# Designing a nanobody against a TusA family sulfurtransferase

The starting design is a 123-residue nanobody set against a strand, a loop and a helix of its target, a TusA family sulfurtransferase from a Candidatus Rokubacteria bacterium. All structures and outcomes here are computed predictions, not laboratory measurements.

Target: MPGADLKLDCVGLFCPMPVLKTREAMRRLEPGQILEMTSDDPASEADVRSWTTRTGNELMEIDRNGATFRFLIRKAR

Starting nanobody: QVQLVESGGGLVQAGGSLRLSCAASGSISSSNTMGWYRQAPGKERELVAAIFPEGDIYYADSVKGRFTISRDNAKNTVYLQMNSLKPEDTAVYYCNFFKDTLTGGYIRNRAYWGKGTPVTVSS

Structure prediction before any mutation:
Amino acid sequence: MPGADLKLDCVGLFCPMPVLKTREAMRRLEPGQILEMTSDDPASEADVRSWTTRTGNELMEIDRNGATFRFLIRKAR
Amino acid sequence: QVQLVESGGGLVQAGGSLRLSCAASGSISSSNTMGWYRQAPGKERELVAAIFPEGDIYYADSVKGRFTISRDNAKNTVYLQMNSLKPEDTAVYYCNFFKDTLTGGYIRNRAYWGKGTPVTVSS
């Protein structure tokens, strides 16, 4: 599994804040770098898929453990 | 430690305006995300507006053009100016503040919530 260059903990945050915080965190990364984001908001998978499609960032992986999602997202540009 | 106190809610007729304020005890910095959520009876909590550390602003589609978020760091206060109010805006409005920390490539978000200020918009 590729490692993340930055980890963002969004557990306890409500839709759409996890995705908005993901956008904010991406500003810290260079193209090709990877963000790991965790969230327990049930809308997060749909929000992240929509956001990555719209922005062109690569959704590399989604893992789920109970109510918690873990996303790996590579910054496109 | 941060405590948040909302004010400015009340009863207003449709088409009217209200200005909500949220005063924070402790220091607010430009590096914190601040926002307003609302919750109407029987509905899920909805993010209404947020202002981010870099100055970016989010508005829900339902309030764009009518609501304006701003902050005054000297007064440790965030505002929500609500114009052209509709009965659908009736809700309890909560201010919310995130104290984010970055340590060793890890961002933690600590959220603080106000107790809420009710807003009723009559037709």
């Amino acid at each position: 599994m590729p490692g993340a260059d930055l980890k963002l903990d969004c557990v306890g945050l409500f839709c759409p804040m996890p995705v908005l915080k993901t956008r904010e965190a991406m500003r810290r990364l260079e193209p090709g770098q990877i963000l790991e984001m965790t969230s327990d908001d049930p809308a997060s998978e749909a929000d992240v898929r929509s956001w990555t499609t719209r922005t062109g960032n690569e959704l590399m992986e989604i893992d789920r453990n109970g109510a918690t999602f873990r996303f790996l997202i590579r910054k496109a540009r | 430690q941060v405590q948040l106190v909302e004010s400015g809610g009340g009863l207003v007729q449709a088409g009217g305006s209200l200005r909500l304020s949220c005063a924070a005890s402790g220091s607010i910095s430009s590096s914190n995300t601040m926002g307003w959520y609302r919750q109407a009876p029987g509905k899920e909590r909805e993010l209404v507006a947020a202002i981010f550390p870099e100055g970016d602003i989010y508005y829900a589609d339902s309030v764009k053009g009518r609501f304006t978020i701003s902050r005054d760091n000297a007064k440790n206060t965030v505002y929500l100016q609500m114009n052209s109010l509709k009965p659908e805006d009736t809700a309890v409005y909560y201010c919310n503040f995130f104290k984010d920390t970055l340590t060793g490539g890890y961002i933690r978000n600590r959220a603080y919530w106000g107790k809420g200020t009710p807003v009723t918009v009559s037709s």

Numbering runs sequentially along each chain, without an antibody scheme. Residues mentioned here belong to the target up to number 28, and to the binder from 31 onward.

The binder's CDR3 loop lies along the target's strand, where Gly105 and Ile107 form backbone hydrogen bonds with Lys7 and Asp9. Framework residues Tyr37, Arg45 and Trp113 surround the target's Phe14. Along the target's helix, Phe52 and Tyr58 of CDR2 cover Leu20, while Thr33, Phe98, Asp100 and Asn109 gather around Lys21. Each candidate is built on, and compared with, the baseline: the best design so far.

1. Glu54 in CDR2 only grazes the target's Arg27. Is the E54G variant predicted to bind more strongly than the baseline? Result: no, it is equivalent, and the baseline stays. Glycine makes no lasting contact, and the glutamate probably offers little to lose.

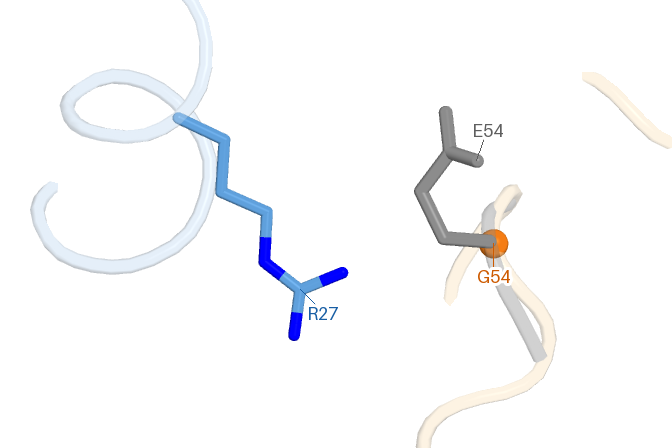
E54G beside target Arg27, with the old side chain in gray, the new residue in orange and the target in blue. Only one of the repeated predictions is pictured each time, with dashes for its possible hydrogen bonds; the description keeps to bonds found in a majority of the models.

2. Phe52 rests on the target's Met17, Leu20 and Glu24, and Glu54 grazes Arg27. Asn109 lies against Leu13 and Lys21, hydrogen bonding to Lys21 and the Asp9 backbone. With F52W, E54K and N109Y, does predicted binding go down? Result: yes, it drops. Trp52 gains a hydrogen bond to Glu24 but leaves Met17, as does Thr33, and Lys54 finds no partner. Tyr109 packs more widely but loses the Lys21 bond. Any of these changes could contribute.

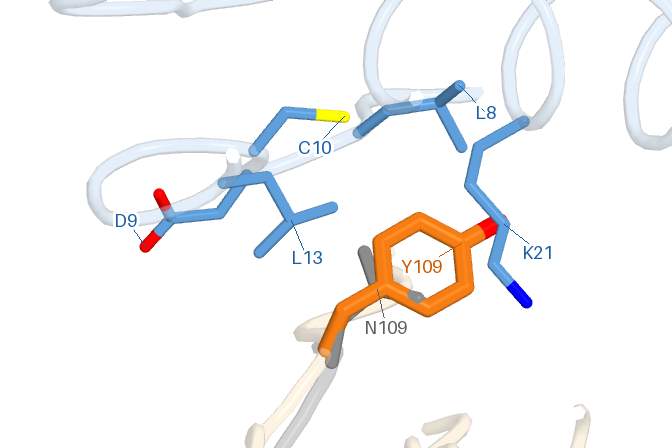
N109Y among target Leu8, Asp9, Cys10, Leu13 and Lys21.

3. Gly55 in CDR2 has no stable contact with the target. Good or bad for predicted binding: G55D? Result: neither. Asp55 also stays out of contact. Asp56 gains a salt bridge to the target's Arg23 and Thr33 slips off Met17, with no evident net benefit.

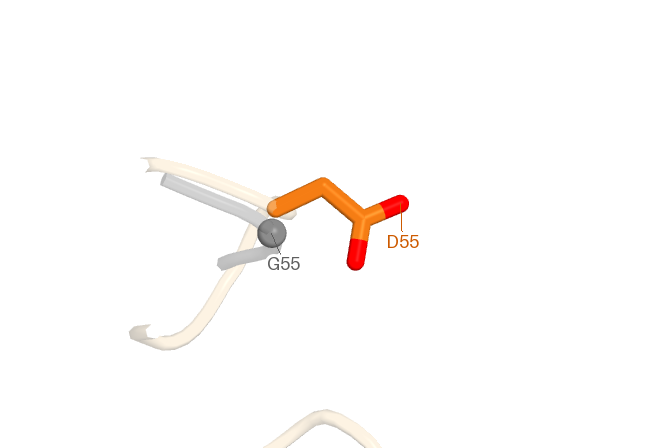
G55D, with no target residue close enough to draw.

4. Tyr106 in CDR3 lies across the target's Lys7 and Asp9, hydrogen bonding to the latter. Is Y106T a stronger binder in the model? Result: yes, far stronger, and it becomes the baseline. Thr106 keeps only the Lys7 contact, so contacts do not explain the gain. Threonine branches close to the backbone and favors extended strands, which may help CDR3 pair with the target's strand.

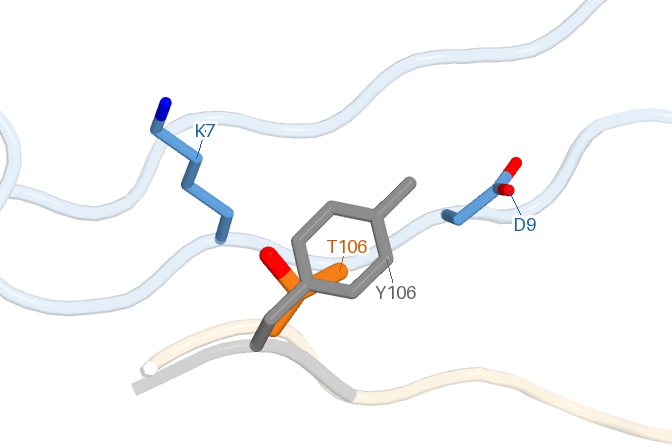
Y106T beside target Lys7 and Asp9.

5. Phe98 in CDR3 sits against the target's Leu13, Met17 and Lys21. Does F98I lower predicted binding? Result: no, binding goes up, and F98I joins Y106T in the baseline. Ile98 touches the same residues. A smaller, branched hydrophobic side chain may simply fit among them more comfortably than a flat ring.

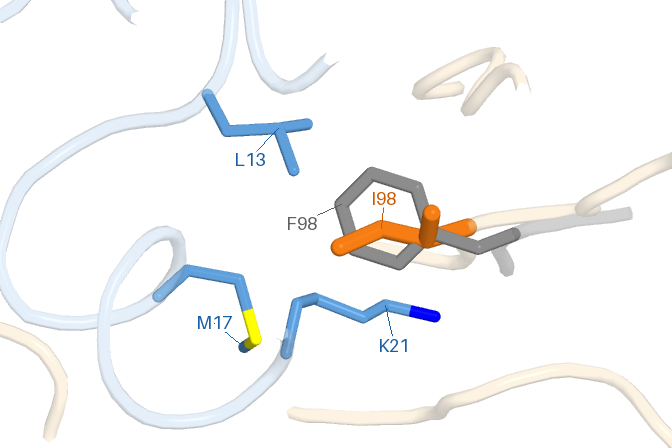
F98I against target Leu13, Met17 and Lys21.

6. Asn109 in CDR3 hydrogen bonds to the target's Lys21 and Asp9 backbone. Good or bad for computed binding: N109D? Result: very bad. Asp109 still meets Leu13 and Lys21 and pairs backbone to backbone with Asp9, but the Lys21 hydrogen bond disappears. The likely problem is putting a charge in a sheltered spot while removing the amide's ability to donate hydrogen bonds.

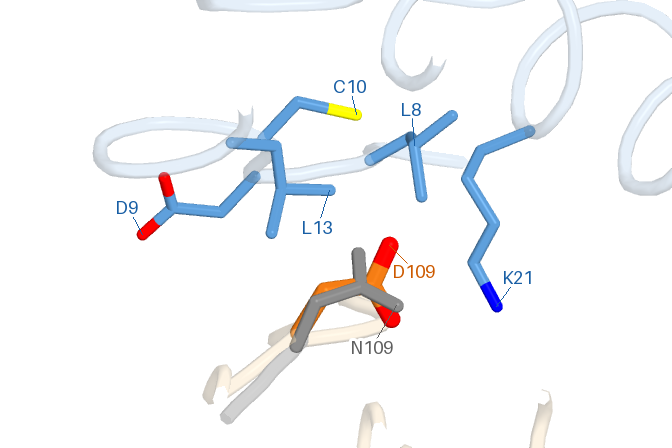
N109D among target Leu8, Asp9, Cys10, Leu13 and Lys21.

7. Phe52 covers the target's Met17, Leu20 and Glu24; Ile98 meets Leu13, Met17 and Lys21; Thr106 touches Lys7. Do F52L, I98M and T106Y make a stronger predicted binder? Result: no, a far weaker one. Leu52 keeps only Leu20, Met98 loses Lys21, and Tyr37 loses its hydrogen bond to the Phe14 backbone. Tyr106 regains Asp9 but reverses an earlier improvement, which plausibly accounts for part of the fall.

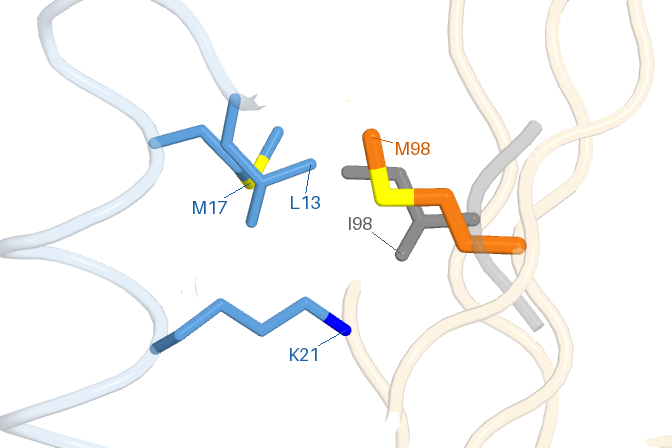
I98M against target Leu13, Met17 and Lys21.

8. Phe52 spans Met17, Leu20 and Glu24 on the target's helix. With F52L alone, does modelled binding go down? Result: no, it holds steady, and the baseline keeps Phe52. Leu52 gives up Met17 but retains Leu20 and Glu24, suggesting that an aromatic ring is optional here.

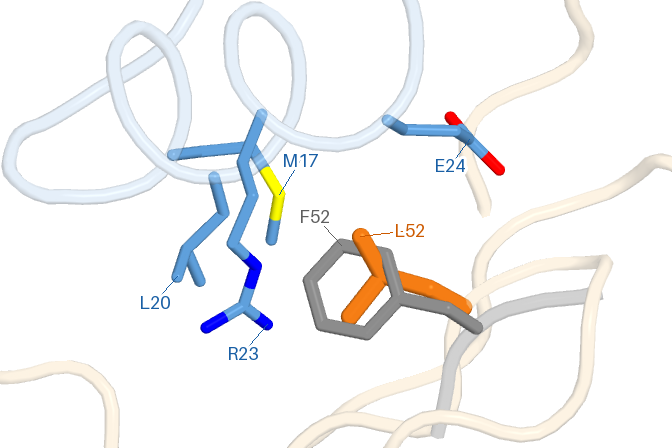
F52L beside target Met17, Leu20, Arg23 and Glu24.

9. Glu54 and Arg108 brush the target's Arg27 and Asp9 respectively, while Asn109 links Asp9 to Lys21. Good or bad for predicted binding: E54P, R108E and N109K? Result: very bad. Pro54 remains marginal and Glu108 makes no lasting contact. Lys109 forms a salt bridge with Asp9 and reaches Cys10 and Val11, but abandons Lys21. Repulsion between the lysines may contribute, though this candidate cannot isolate it.

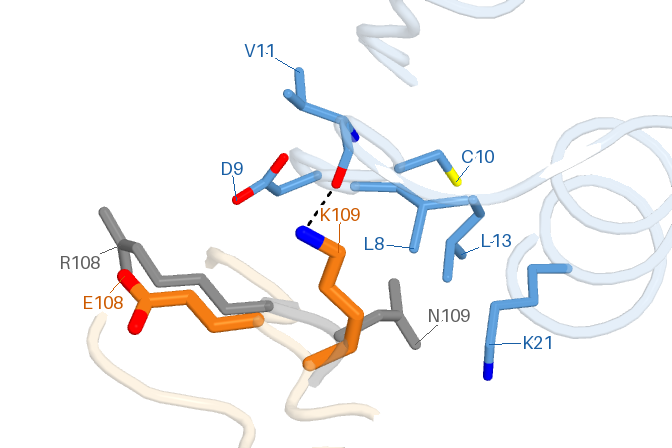
N109K and R108E with target Leu8, Asp9, Cys10, Val11, Leu13 and Lys21.

10. Asp56 forms a salt bridge with the target's Arg27, Tyr58 covers Pro16 and Leu20, and Ile107 contacts Leu6, Leu8 and Arg28. Are D56Y, Y58I and I107L expected to strengthen binding? Result: no, they weaken it. Tyr56 trades the salt bridge for contact with Arg23, and Ile58 loses Pro16. Leu107 preserves the backbone bonds, but its side chain reaches only Leu8. Thinner packing overall is a plausible cause.

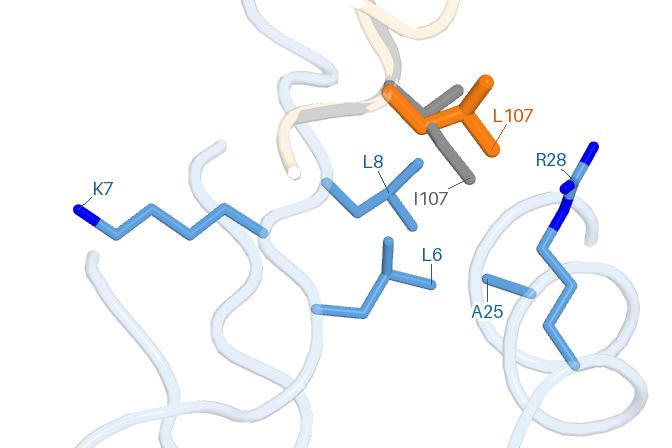
I107L among target Leu6, Lys7, Leu8, Ala25 and Arg28.

11. Tyr58 rests on the target's Pro16 and Leu20, Gly105 bonds to the Lys7 backbone, and Ala111 skims Leu13. With Y58F, G105E and A111M, does predicted binding fall? Result: yes, it drops. Phe58 and Glu105 preserve those contacts, and Met111 settles onto Leu13. The cost may be indirect, since Tyr37 loses its Phe14 hydrogen bond and Asn109 its packing against Lys21.

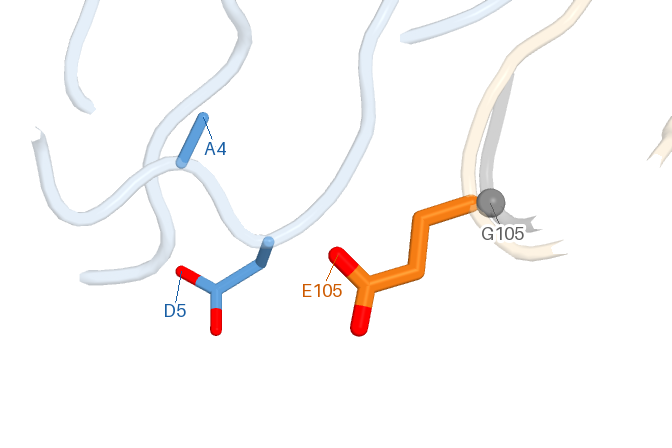
G105E near target Ala4 and Asp5.

12. The ring of Tyr58 covers the target's Pro16 and Leu20. Good or bad for modelled binding: Y58L alone? Result: bad. Leu58 scarcely reaches either residue, and Asn109 loses its hydrogen bond to Lys21. Leucine is hydrophobic, but its shape seems to leave this patch poorly covered.

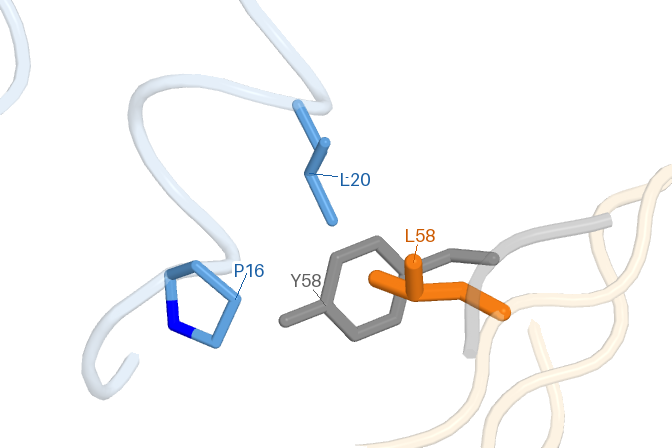
Y58L beside target Pro16 and Leu20.

13. Ala50 grazes the target's Met17, Phe52 spans Met17, Leu20 and Glu24, and Arg108 brushes Asp9. Do A50E, F52L and R108F give a stronger computed binder? Result: no, a much weaker one. Glu50 presses against Met17 while Thr33 and Leu47 lose it. Leu52 keeps only Leu20, and Phe108 rests on Asp9. Since F52L alone is tolerated, suspicion falls on the other substitutions or the combination, particularly a charge against nonpolar Met17.

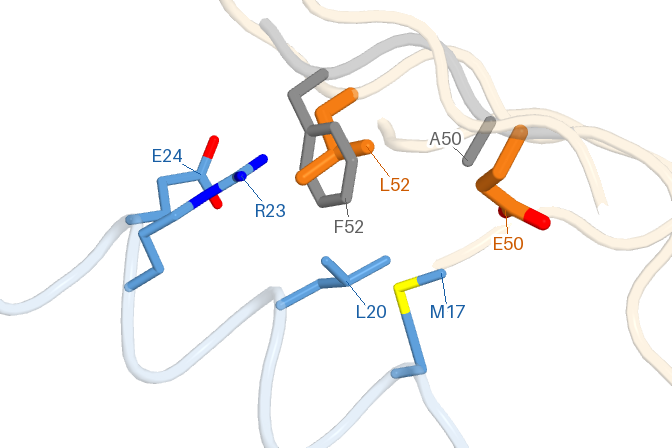
F52L and A50E with target Met17, Leu20, Arg23 and Glu24.

14. Ser31 in CDR1 and Pro53 in CDR2 have no stable target contact, and Asp100 in CDR3 only skims the target's Lys21 in this baseline. With S31P, P53S and D100T, does predicted binding go down? Result: no, it goes up, and all three enter the baseline. Thr100 hydrogen bonds to Lys21, while Pro31 and Ser53 remain out of contact. The new bond may help, but so may changes in loop shape.

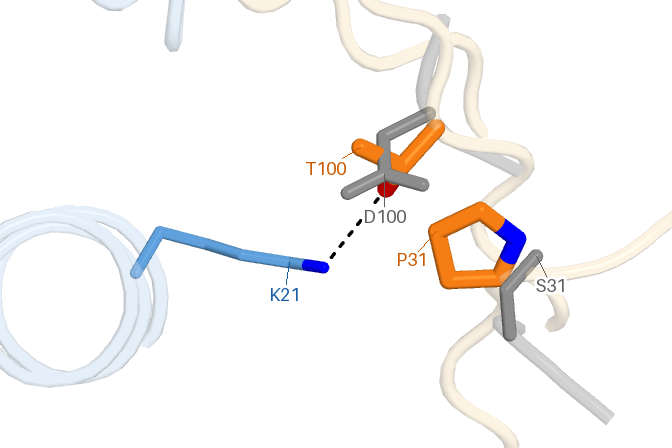
D100T and S31P with target Lys21.

15. Glu54 now forms a salt bridge with the target's Arg27, Ile57 has no regular partner, and Ala111 skims Leu13. Good or bad for predicted binding: E54D, I57T and A111P? Result: neither, so the baseline stands. Asp54 keeps the bridge, Thr57 brushes Arg23, Pro111 rests on Leu13, and Asp56 gains a bridge to Arg23. These additions apparently count for little together.

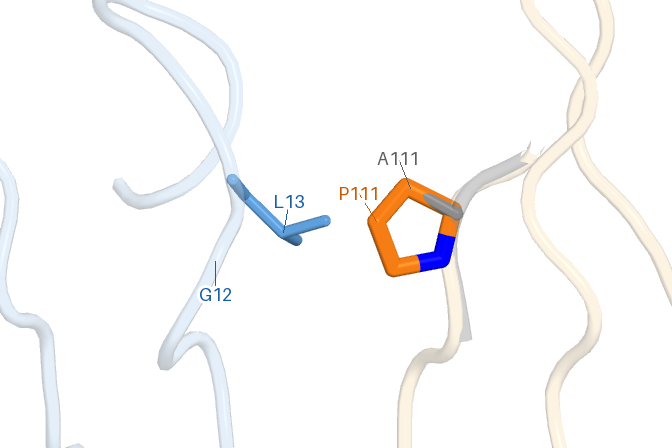
A111P beside target Gly12 and Leu13.

16. Glu54 pairs with the opposite charge of the target's Arg27. Is the E54R variant a stronger predicted binder? Result: no, it is equivalent and is not carried forward. Arg54 puts a positive charge near Arg27 without evident cost, perhaps because water screens charges at this edge of the interface.

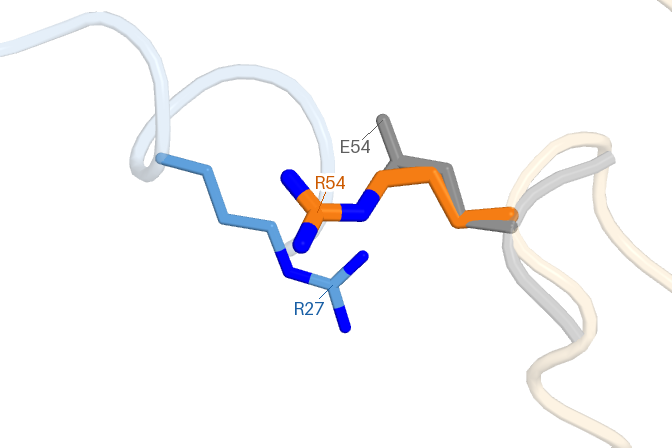
E54R beside target Arg27.

17. Asn109 touches the target's Leu13 and hydrogen bonds to Lys21 and the Asp9 backbone. Does N109L reduce computed binding? Result: yes, it drops. Leu109 adds packing against Leu8 and Cys10 and bonds to Asp9 through its backbone, but neither it nor Thr100 hydrogen bonds to Lys21. Extra hydrophobic contact seems a poor replacement for the amide.

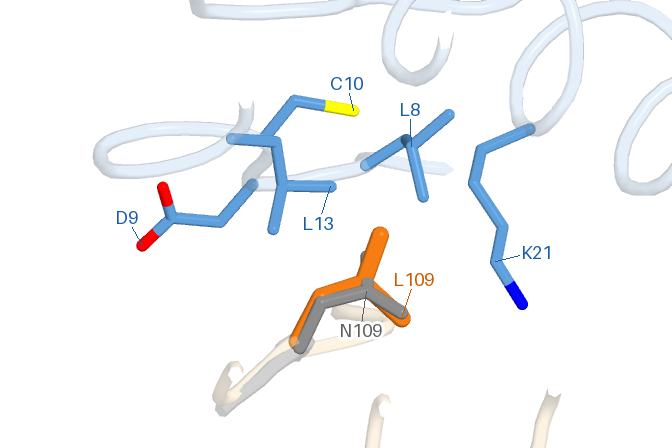
N109L among target Leu8, Asp9, Cys10, Leu13 and Lys21.

18. Thr33 touches the target's Met17 and, like Asn109, hydrogen bonds to Lys21, while Phe52 covers Met17 and Leu20. Good or bad for predicted binding: T33A, F52W and N109D? Result: very bad. Ala33 loses contact, Trp52 keeps only Met17, and Ile98 leaves Lys21. Asp109 does form a salt bridge with Lys21, without rescuing the candidate. N109D is damaging alone, so it probably contributes here.

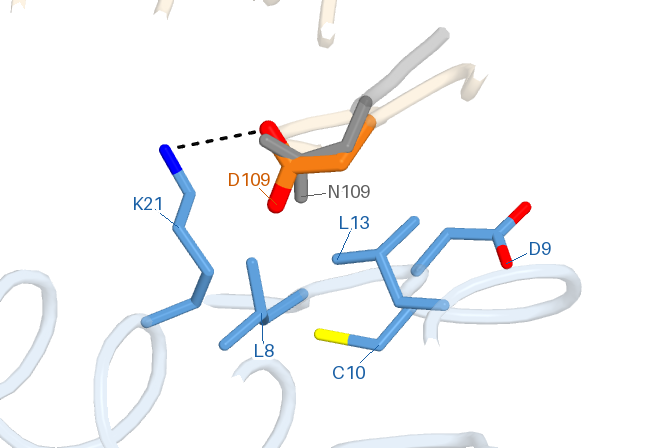
N109D with target Leu8, Asp9, Cys10, Leu13 and Lys21.

19. Asp56 pairs with the target's Arg27, Tyr58 covers Pro16 and Leu20, and Leu102 grazes Leu6 and Arg28. Do D56E, Y58P and L102I make a stronger binder in the model? Result: no, an equivalent one, and the baseline stays. Glu56 switches to Arg23, Pro58 holds Leu20, and Ile102 brushes Arg28. Asn109 loses its Lys21 hydrogen bond but gains a backbone pairing with Asp9. Keeping Leu20 covered may distinguish Pro58 from Leu58, although the other substitutions could be compensating.

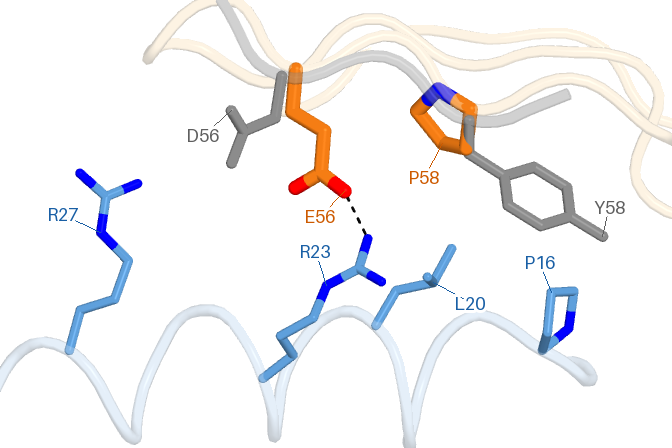
Y58P and D56E with target Pro16, Leu20, Arg23 and Arg27.

The best design is candidate 14, which carries S31P, P53S, F98I, D100T and Y106T. It is predicted to bind far better than the start, and its interface is modelled with confidence.

Final nanobody: QVQLVESGGGLVQAGGSLRLSCAASGSISSPNTMGWYRQAPGKERELVAAIFSEGDIYYADSVKGRFTISRDNAKNTVYLQMNSLKPEDTAVYYCNFIKTTLTGGTIRNRAYWGKGTPVTVSS

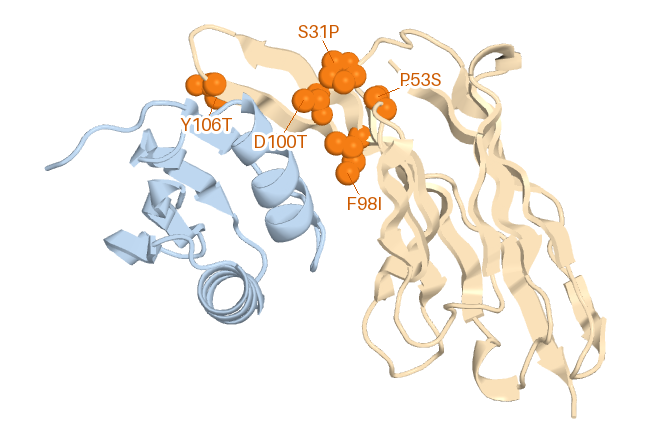
The final complex, with the target in pale blue, the binder in pale orange and side chains that differ from the start as orange spheres.

So what does this target want? The predictions favor a CDR3 that pairs with the target's strand through the backbones of Gly105 and Ile107, with threonine in preference to tyrosine between them. They also favor compact, hydrophobic isoleucine at 98, against the target's Leu13, Met17 and Lys21.

Around Lys21, the favored design places neutral hydrogen bonding partners: Thr33, Thr100 and Asn109. The evidence is strongest for Asn109, where every candidate that replaces it fares worse. Its value probably goes beyond the Lys21 bond, which one candidate loses without net cost. Neither threonine is tested alone.

Hydrophobic cover over the target's Pro16, Met17 and Leu20 comes from Leu47, Phe52 and Tyr58, with leucine tolerated at 52 but unfavorable at 58. Tyr37, Arg45 and Trp113 enclose the target's Phe14, though no candidate varies them.

The predictions argue against charged or bulky hydrophobic side chains at 109 and, less certainly, against a charge at 50 beside Met17. Changing charges at 54 and 55 makes little difference. Overall, they favor side chains that suit the target's strand and the surroundings of Lys21 over those that merely add contacts.